# Mutating an antibody Fv against Importin 13

Importin 13, the target (residues unprefixed): MSPLTPPLGVLACSLQTELLPHCGDIPRVGQVVQEDGKLLLQAVLEAIGGQSSRSLMDQFADVLFSLNKHCFALLTVWLKEVLQPPGFPSSRVSAEQKETFSQQILRERVNKRRVKEIVKEFTLLCRGLHGTEYAAEY

Starting Fv (heavy chain H:, light chain L:, each numbered sequentially): VH: EVQLVQSGAEVKKPGASVKVSCKASGYTFTDYYMYWVRQAPGQGLEWIGEISPSDLDKNFNEKFKSRATLTVDTSTSTAYLELSSLRSEDTAVYYCARLFDNSYWGQGTLVTVSS VL: DIQMTQSPSSLSASVGDRVTITCKASQNVDTALAWFQQKPGKAPKGLIRSASILLSGVPSRFSGSGSGTDFTLTISSLQPEDFATYYCQQSLSIVMTFGQGTKVEIK

Co-folded model of the target and the binder:
Amino acid sequence: MSPLTPPLGVLACSLQTELLPHCGDIPRVGQVVQEDGKLLLQAVLEAIGGQSSRSLMDQFADVLFSLNKHCFALLTVWLKEVLQPPGFPSSRVSAEQKETFSQQILRERVNKRRVKEIVKEFTLLCRGLHGTEYAAEY
Amino acid sequence: EVQLVQSGAEVKKPGASVKVSCKASGYTFTDYYMYWVRQAPGQGLEWIGEISPSDLDKNFNEKFKSRATLTVDTSTSTAYLELSSLRSEDTAVYYCARLFDNSYWGQGTLVTVSS
Amino acid sequence: DIQMTQSPSSLSASVGDRVTITCKASQNVDTALAWFQQKPGKAPKGLIRSASILLSGVPSRFSGSGSGTDFTLTISSLQPEDFATYYCQQSLSIVMTFGQGTKVEIK
Repeated sequence: MSPLTPPLGVLACSLQTELLPHCGDIPRVGQVVQEDGKLLLQAVLEAIGGQSSRSLMDQFADVLFSLNKHCFALLTVWLKEVLQPPGFPSSRVSAEQKETFSQQILRERVNKRRVKEIVKEFTLLCRGLHGTEYAAEY
Repeated sequence: EVQLVQSGAEVKKPGASVKVSCKASGYTFTDYYMYWVRQAPGQGLEWIGEISPSDLDKNFNEKFKSRATLTVDTSTSTAYLELSSLRSEDTAVYYCARLFDNSYWGQGTLVTVSS
Repeated sequence: DIQMTQSPSSLSASVGDRVTITCKASQNVDTALAWFQQKPGKAPKGLIRSASILLSGVPSRFSGSGSGTDFTLTISSLQPEDFATYYCQQSLSIVMTFGQGTKVEIK
């Protein structure tokens, strides 16, 4: 099962490729991003905490990178709000680990490779694979 | 098993170009960056750059940015490094590598630049 | 660019010794630090990523620690196959850089 359902997957592709680059330029685009961007972030983080495949991690990183690049102020607020509940996106991550992840993402404005590494590391933490022999499979 | 197999040794004159290939097998080629690293005789490791086959994201050591071209052919799972305007100090073993989660390196390609 | 400085440049040790190699970054690299081993005529082999995570197949006598600017690779009991050159490498910045290497030799 895809970590992003078909309706949300279509939203993710459209939002990332068509709307996010124009978030600050076109007022209507900015409104759509505000209404749907937080839902996209929540879905991505839920998939990271779940069982989604390695091949989707780069797509998740692209979403986070695009949000950080085009909607930094909104992403700052959304990460705090979405990650606040205990046990989300996984019961295996502490509040401190979630804060570290948030700051690592927000710091990376141009280095896409580093965002992909941050996402993979956080995925390993969420899934209990960090520091195990199975980490190399991600 | 993951394997990275590079093209054979090259001898070039100053001013020429060289194109080194790196054929990947045993994993999904588009899921990982391919890194390029070189090592001059008796010297340490020097990062040249990297490329993501999935979205063609590239990063370069500024030292090489004007002379290095990184490309991929996803139909053959092959990465390429082309280095132009060669100088004698470009004599080195050139490696491709897949890094981060595990470390897989090609066998290296010796490029010798001499007049 | 972030400069990575290893200490010592070389060392001599006996089988069974505890060996410590340090790596200092010119700027904060968080934990984006890897260690590699290279034997003469061979490609490098990864040992540790993210400062302290052992890669698959790496013996448990290897360990890494540190964050920020100061990092350490430790070999708890040196074995004959551990005589090699060791490199640290940061990946925090877009421009990845290696340390100059530390050669571990037989005493």

All structures and binding effects here are computed predictions, not measurements.

## H:p.Glu50Tyr

In CDR-H2, H:Glu50 lies against target Arg113 and forms a salt bridge with it. Scoring of the tyrosine mutation places predicted binding far below the baseline, our starting Fv. No reliable pose emerges, probably because a bulky, neutral ring cannot replace the arginine's acidic partner.

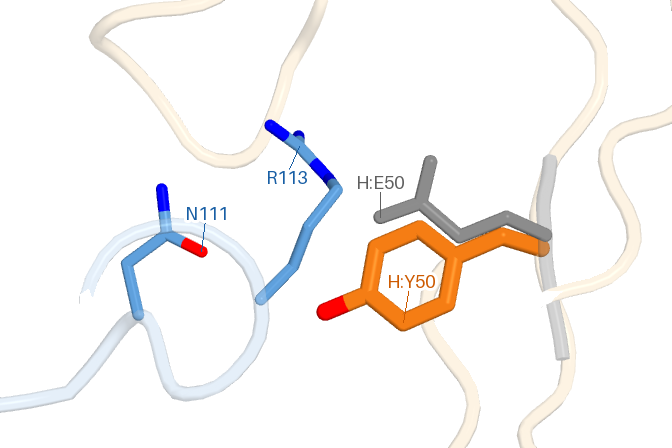
H:p.Glu50Tyr overlaid on the baseline pose, with the old side chain gray, the new orange, and target Asn111 and Arg113 blue. Here and below, any dashes link polar atoms that lie close in one sampled model; the text counts only contacts that most of the models share.

## H:p.Asp55Glu, H:p.Phe100Tyr and L:p.Arg49Asn

H:Asp55 pairs with Lys112 and Lys116 near Asp62, H:Phe100 rests on Glu117 and Lys120, and framework L:Arg49 pairs with Glu121. Introduced together, these mutations are a large setback for predicted binding. The pose is uncertain; losing the Glu121 salt bridge is one possible cause.

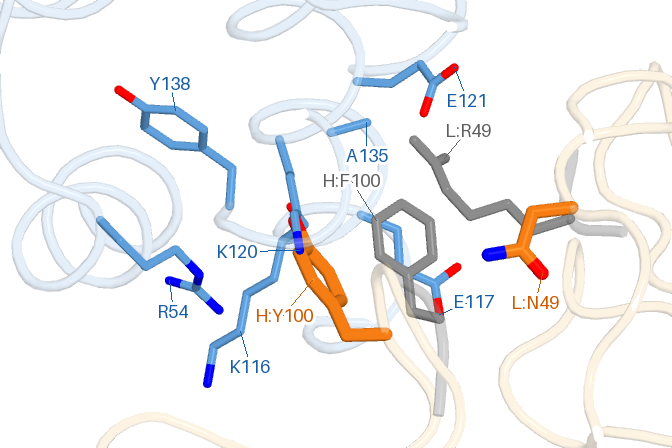
H:p.Phe100Tyr and L:p.Arg49Asn overlaid on the baseline pose, with target Glu117, Lys120 and Glu121.

## H:p.Asn59Leu, L:p.Arg49Gly and L:p.Ser56Lys

H:Asn59 grazes Asn111 and Arg113, L:Arg49 bridges to Glu121, and L:Ser56 brushes Ala136. When introduced, the mutations severely impair modelled binding. No convincing complex forms. Glu121 again loses its partner, though the other changes may share the blame.

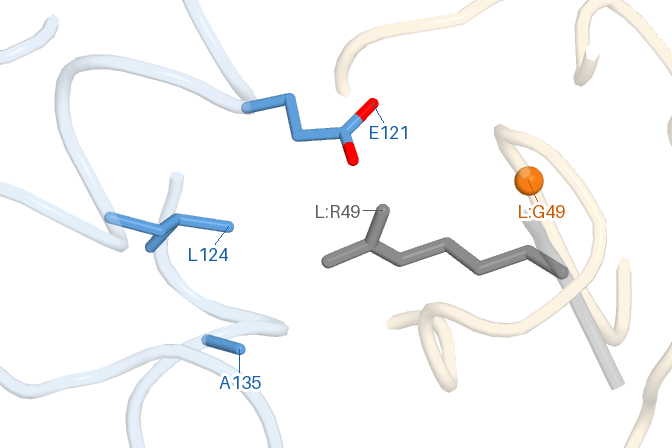
L:p.Arg49Gly with target Glu121, Leu124 and Ala135.

## L:p.Val29Ile

L:Val29, in CDR-L1, has no lasting target contact. The prediction places this variant about level with the baseline, so valine stays. Isoleucine makes no steady contact either, and a new salt bridge between H:Asp101 and Arg54 brings no evident benefit.

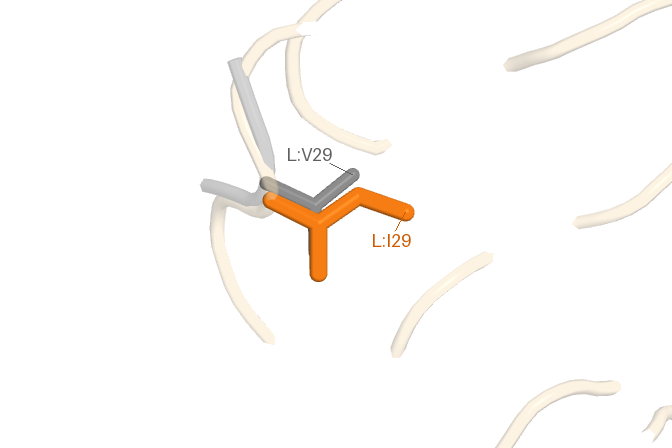
L:p.Val29Ile, with no target residue close enough to draw.

## H:p.Tyr33Phe, H:p.Asn59Leu and L:p.Ser91Thr

H:Tyr33 leans on Arg113 and Lys116, H:Asn59 skims Asn111 and Arg113, and L:Ser91 makes a backbone hydrogen bond to Arg113. In this binder, the combination is a major setback for expected binding. It yields no dependable pose. All three positions border Arg113, suggesting that its surroundings are easily disturbed.

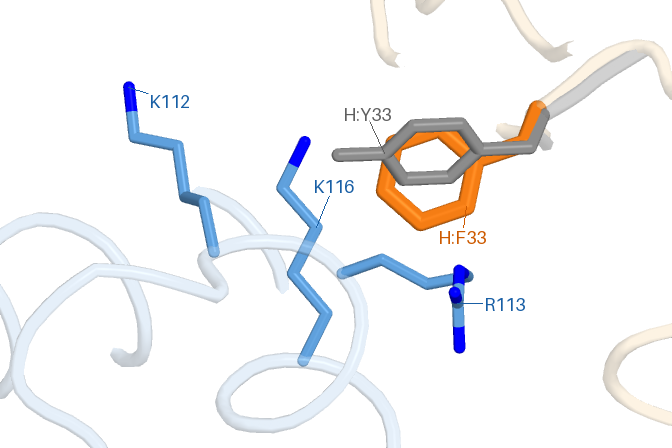
H:p.Tyr33Phe overlaid on the baseline pose, with target Lys112, Arg113 and Lys116.

## H:p.Tyr35His, H:p.Asn59Asp and L:p.Leu92Ser

H:Tyr35 presses against Arg113, which H:Asn59 only grazes, while L:Leu92 touches Arg114 and makes a backbone hydrogen bond to Asn111. When introduced, these mutations have little effect on predicted binding and are not kept. H:His35 scarcely reaches Arg113, H:Asp59 has no steady contact, and H:Asp57 leaves Lys112. L:Ser92 loses Arg114 but retains the backbone bond, which may help explain the tolerance.

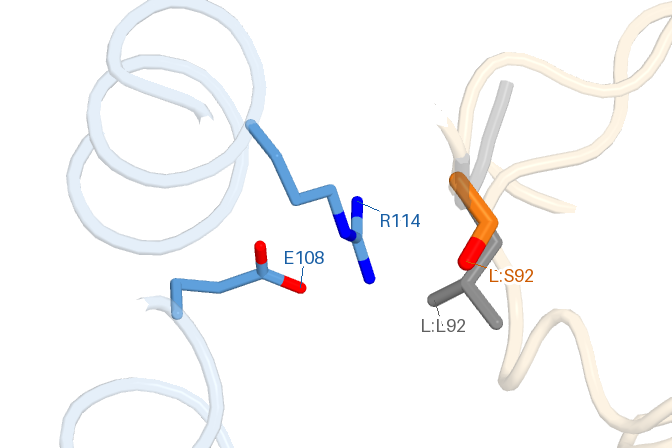
L:p.Leu92Ser with target Glu108 and Arg114.

## H:p.Tyr32Phe

H:Tyr32, in CDR-H1, lightly touches Arg54. Scoring puts predicted binding roughly level with the baseline, and tyrosine stays. Phenylalanine makes the same glancing contact, so the hydroxyl seems to contribute little here.

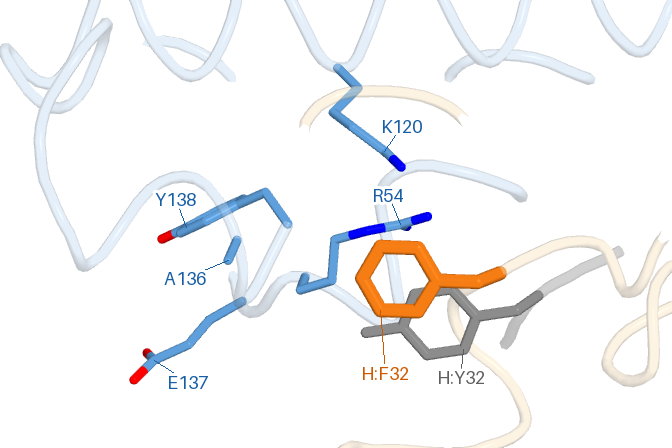
H:p.Tyr32Phe with target Arg54, Ala136 and Tyr138.

## H:p.Asn59Arg

H:Asn59 sits at the fringe of Asn111 and Arg113. Introduced alone, arginine is a severe setback for computed binding. The pose is unresolved, but a long, positive side chain plausibly crowds and repels this basic stretch. That fits the earlier tolerance of a variant carrying small, acidic aspartate here.

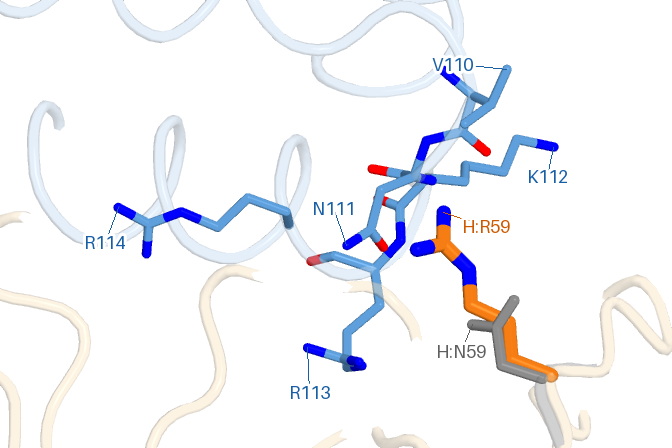
H:p.Asn59Arg overlaid on the baseline pose, with target Val110 through Arg114.

## L:p.Leu92Lys and L:p.Ile94Thr

In CDR-L3, L:Leu92 contacts Arg114 and L:Ile94 contacts Val110 and Asn111; they make backbone hydrogen bonds to Asn111 and Arg113, respectively. When introduced together, the mutations improve predicted binding, and the variant becomes the baseline.

Both backbone bonds survive. L:Lys92 lies along Glu108 in a salt bridge, L:Thr94 still touches Asn111, and L:Ala32 now meets Arg114. The new charge pair may outweigh repulsion between L:Lys92 and Arg107 and between L:Asp30 and Glu108, although neither mutation is tested alone.

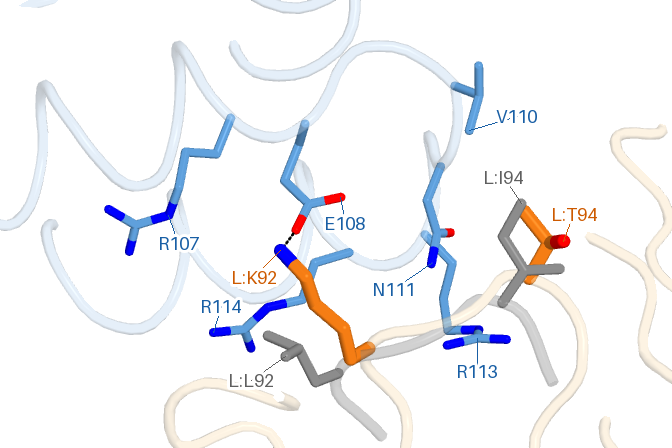
L:p.Leu92Lys and L:p.Ile94Thr with target Arg107, Glu108, Asn111 and Arg113.

## H:p.Ser52Asp, H:p.Pro53Ile and H:p.Asp101Glu

H:Ser52 just reaches Lys116, H:Pro53 has no stable contact, and H:Asp101 in CDR-H3 skims Lys120, Ala135, Ala136 and Tyr138. The prediction places this variant above the baseline, and all three mutations carry forward.

H:Asp52 forms a salt bridge with Lys116, and the longer H:Glu101 bridges to Arg54 and Lys120, while H:Ile53 stays out of steady contact. H:Phe100 and L:Arg49 settle against Glu121, and H:Tyr33 leaves Lys116. Turning glancing contacts into charge pairs likely helps, but the credit cannot be divided.

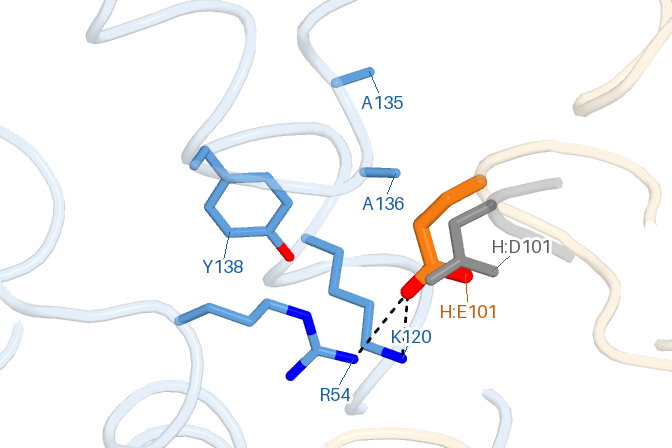
H:p.Asp101Glu with target Arg54, Lys120 and Ala135.

## H:p.Glu101Gln and L:p.Asp30Ser

H:Glu101 pairs with Arg54 and Lys120, and L:Asp30 pairs with Arg107 close to Glu108. Introduced into this binder, the two mutations are about neutral for predicted binding, so the baseline stands. H:Gln101 contacts Ala136 and Tyr138, hydrogen-bonding to the latter's backbone, while L:Ser30 disengages. These new contacts and reduced repulsion from Glu108 may offset the lost salt bridges.

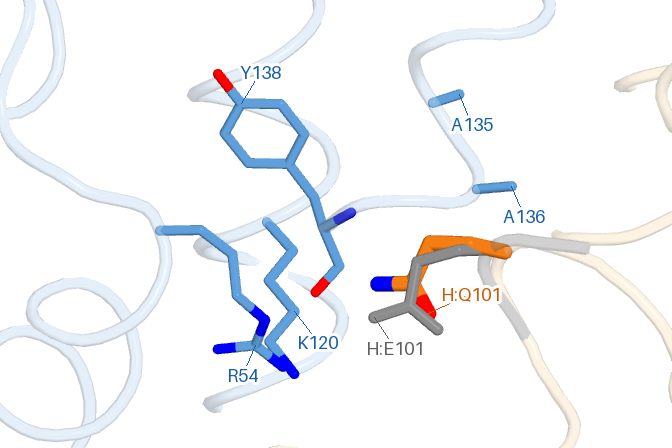
H:p.Glu101Gln with target Arg54, Lys120, Ala136 and Tyr138.

## L:p.Asp30Trp and L:p.Ser91Tyr

L:Asp30 bridges to Arg107, while L:Ser91 hydrogen-bonds to Glu117 and makes a backbone bond to Arg113. When introduced, the two aromatics greatly impair modelled binding. No trustworthy pose results. Since the previous variant tolerates losing L:Asp30, added bulk or loss of the Glu117 bond seems the likelier cause.

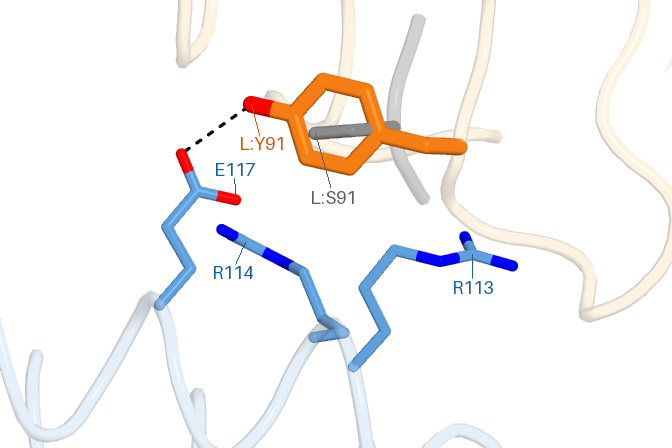
L:p.Ser91Tyr with target Arg113, Arg114 and Glu117.

## H:p.Tyr33Arg

H:Tyr33 rests against Arg113. Scoring of the arginine mutation places expected binding far below the baseline. The complex cannot be modelled reliably, probably because an aromatic surface gives way to a positive charge beside Lys112, Arg113 and Lys116.

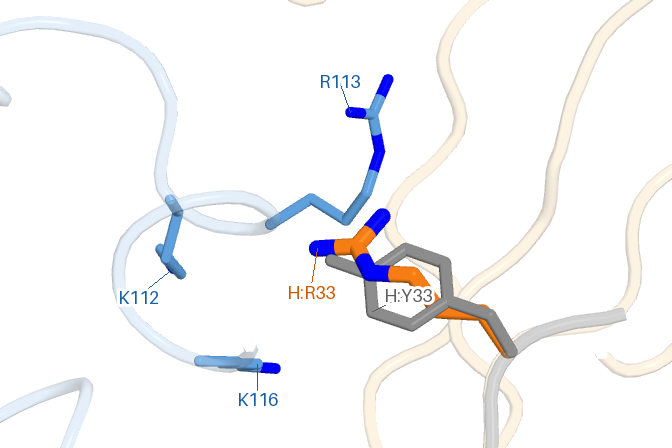
H:p.Tyr33Arg overlaid on the baseline pose, with target Lys112, Arg113 and Lys116.

## H:p.Phe100Tyr and L:p.Thr94Arg

H:Phe100 lies across Glu117, Lys120 and Glu121; L:Thr94 touches Asn111 and makes a backbone bond to Arg113. Together, these mutations are a large setback for predicted binding. The pose is again uncertain. L:Arg94 may repel Arg113, but both variants containing H:Tyr100 fare badly, so its hydroxyl is also suspect.

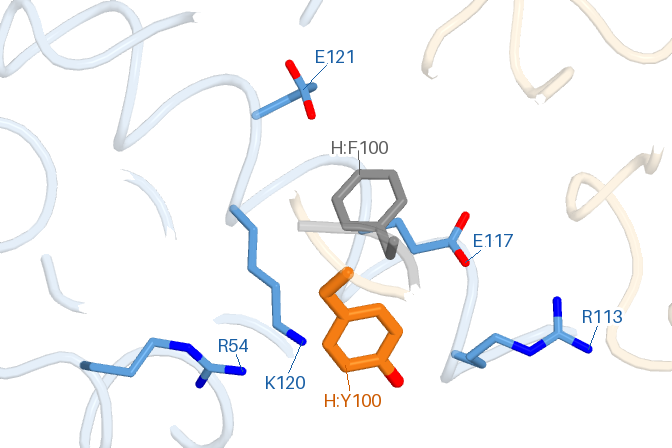
H:p.Phe100Tyr overlaid on the baseline pose, with target Glu117, Lys120 and Glu121.

## H:p.Glu101Lys and L:p.Asp30Tyr

H:Glu101 forms salt bridges with Arg54 and Lys120, as L:Asp30 does with Arg107. When introduced, the mutations impair computed binding and are dropped. H:Lys101 lies against Lys120, Leu124, Ala136 and Tyr138, and L:Tyr30 against Arg107. Neutralizing both acids is tolerated, so the cost may come from reversing a charge or from the tyrosine's bulk.

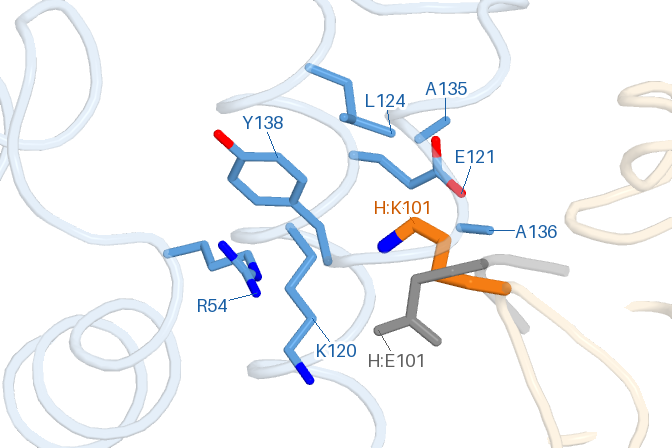
H:p.Glu101Lys with target Arg54, Lys120, Leu124 and Tyr138.

## H:p.Leu99Ile

H:Leu99, in CDR-H3, makes no persistent target contact. The prediction places the isoleucine variant above the baseline, and it is kept. H:Ile99 has no steady contact either, while H:Glu101 gains Ala135 and loses its packing and salt bridge with Lys120. These contacts do not explain the gain; the change in branching may reshape the loop.

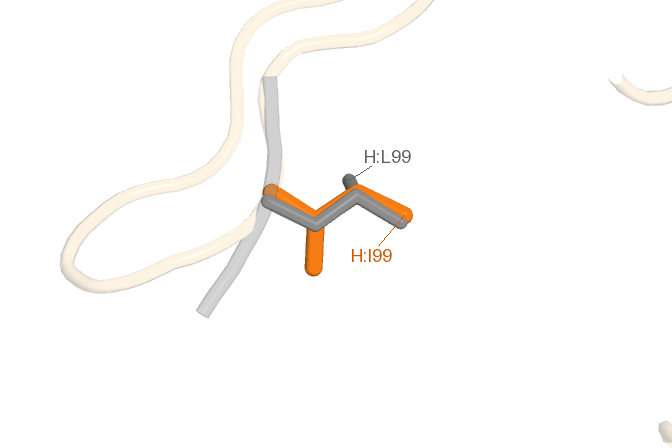
H:p.Leu99Ile, with no target residue close enough to draw.

## The resulting Fv

The best design combines H:p.Ser52Asp, H:p.Pro53Ile, H:p.Leu99Ile, H:p.Asp101Glu, L:p.Leu92Lys and L:p.Ile94Thr. Its predicted binding is far better than that of the starting Fv, and its interface is modelled with confidence.

Final sequence: VH: EVQLVQSGAEVKKPGASVKVSCKASGYTFTDYYMYWVRQAPGQGLEWIGEIDISDLDKNFNEKFKSRATLTVDTSTSTAYLELSSLRSEDTAVYYCARIFENSYWGQGTLVTVSS VL: DIQMTQSPSSLSASVGDRVTITCKASQNVDTALAWFQQKPGKAPKGLIRSASILLSGVPSRFSGSGSGTDFTLTISSLQPEDFATYYCQQSKSTVMTFGQGTKVEIK

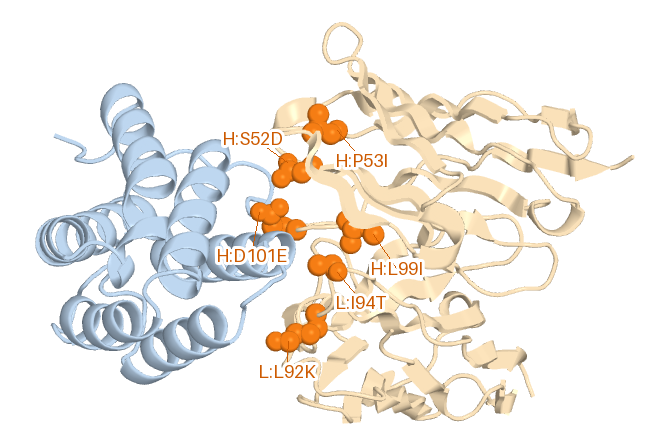
The final complex, with the target pale blue, the binder pale orange and mutated side chains as orange spheres.

## What this target wants from a binder

The predictions favor enclosing target Arg113 with an acid at H:Glu50, packing from H:Tyr33, H:Tyr35 and L:Met96, and backbone hydrogen bonds from CDR-L3. They also favor a small polar residue at L:Ser91 and phenylalanine at H:Phe100, both facing Glu117.

Around this core, the favored design matches charges locally: H:Asp52 with Lys116, H:Glu101 with Arg54, L:Lys92 with Glu108, and L:Arg49 with Glu121. Support for these pairs comes from combined mutations, and the acids at H:Glu101 and L:Asp30 can be neutralized together at little predicted cost. H:Ile99 is preferred despite lacking a direct contact.

The predictions argue most directly against tyrosine in place of H:Glu50 and arginine in place of H:Tyr33 or H:Asn59. Less certainly, they discourage removing L:Arg49, enlarging L:Ser91 or H:Phe100, and putting positive charge at L:Thr94 or H:Glu101.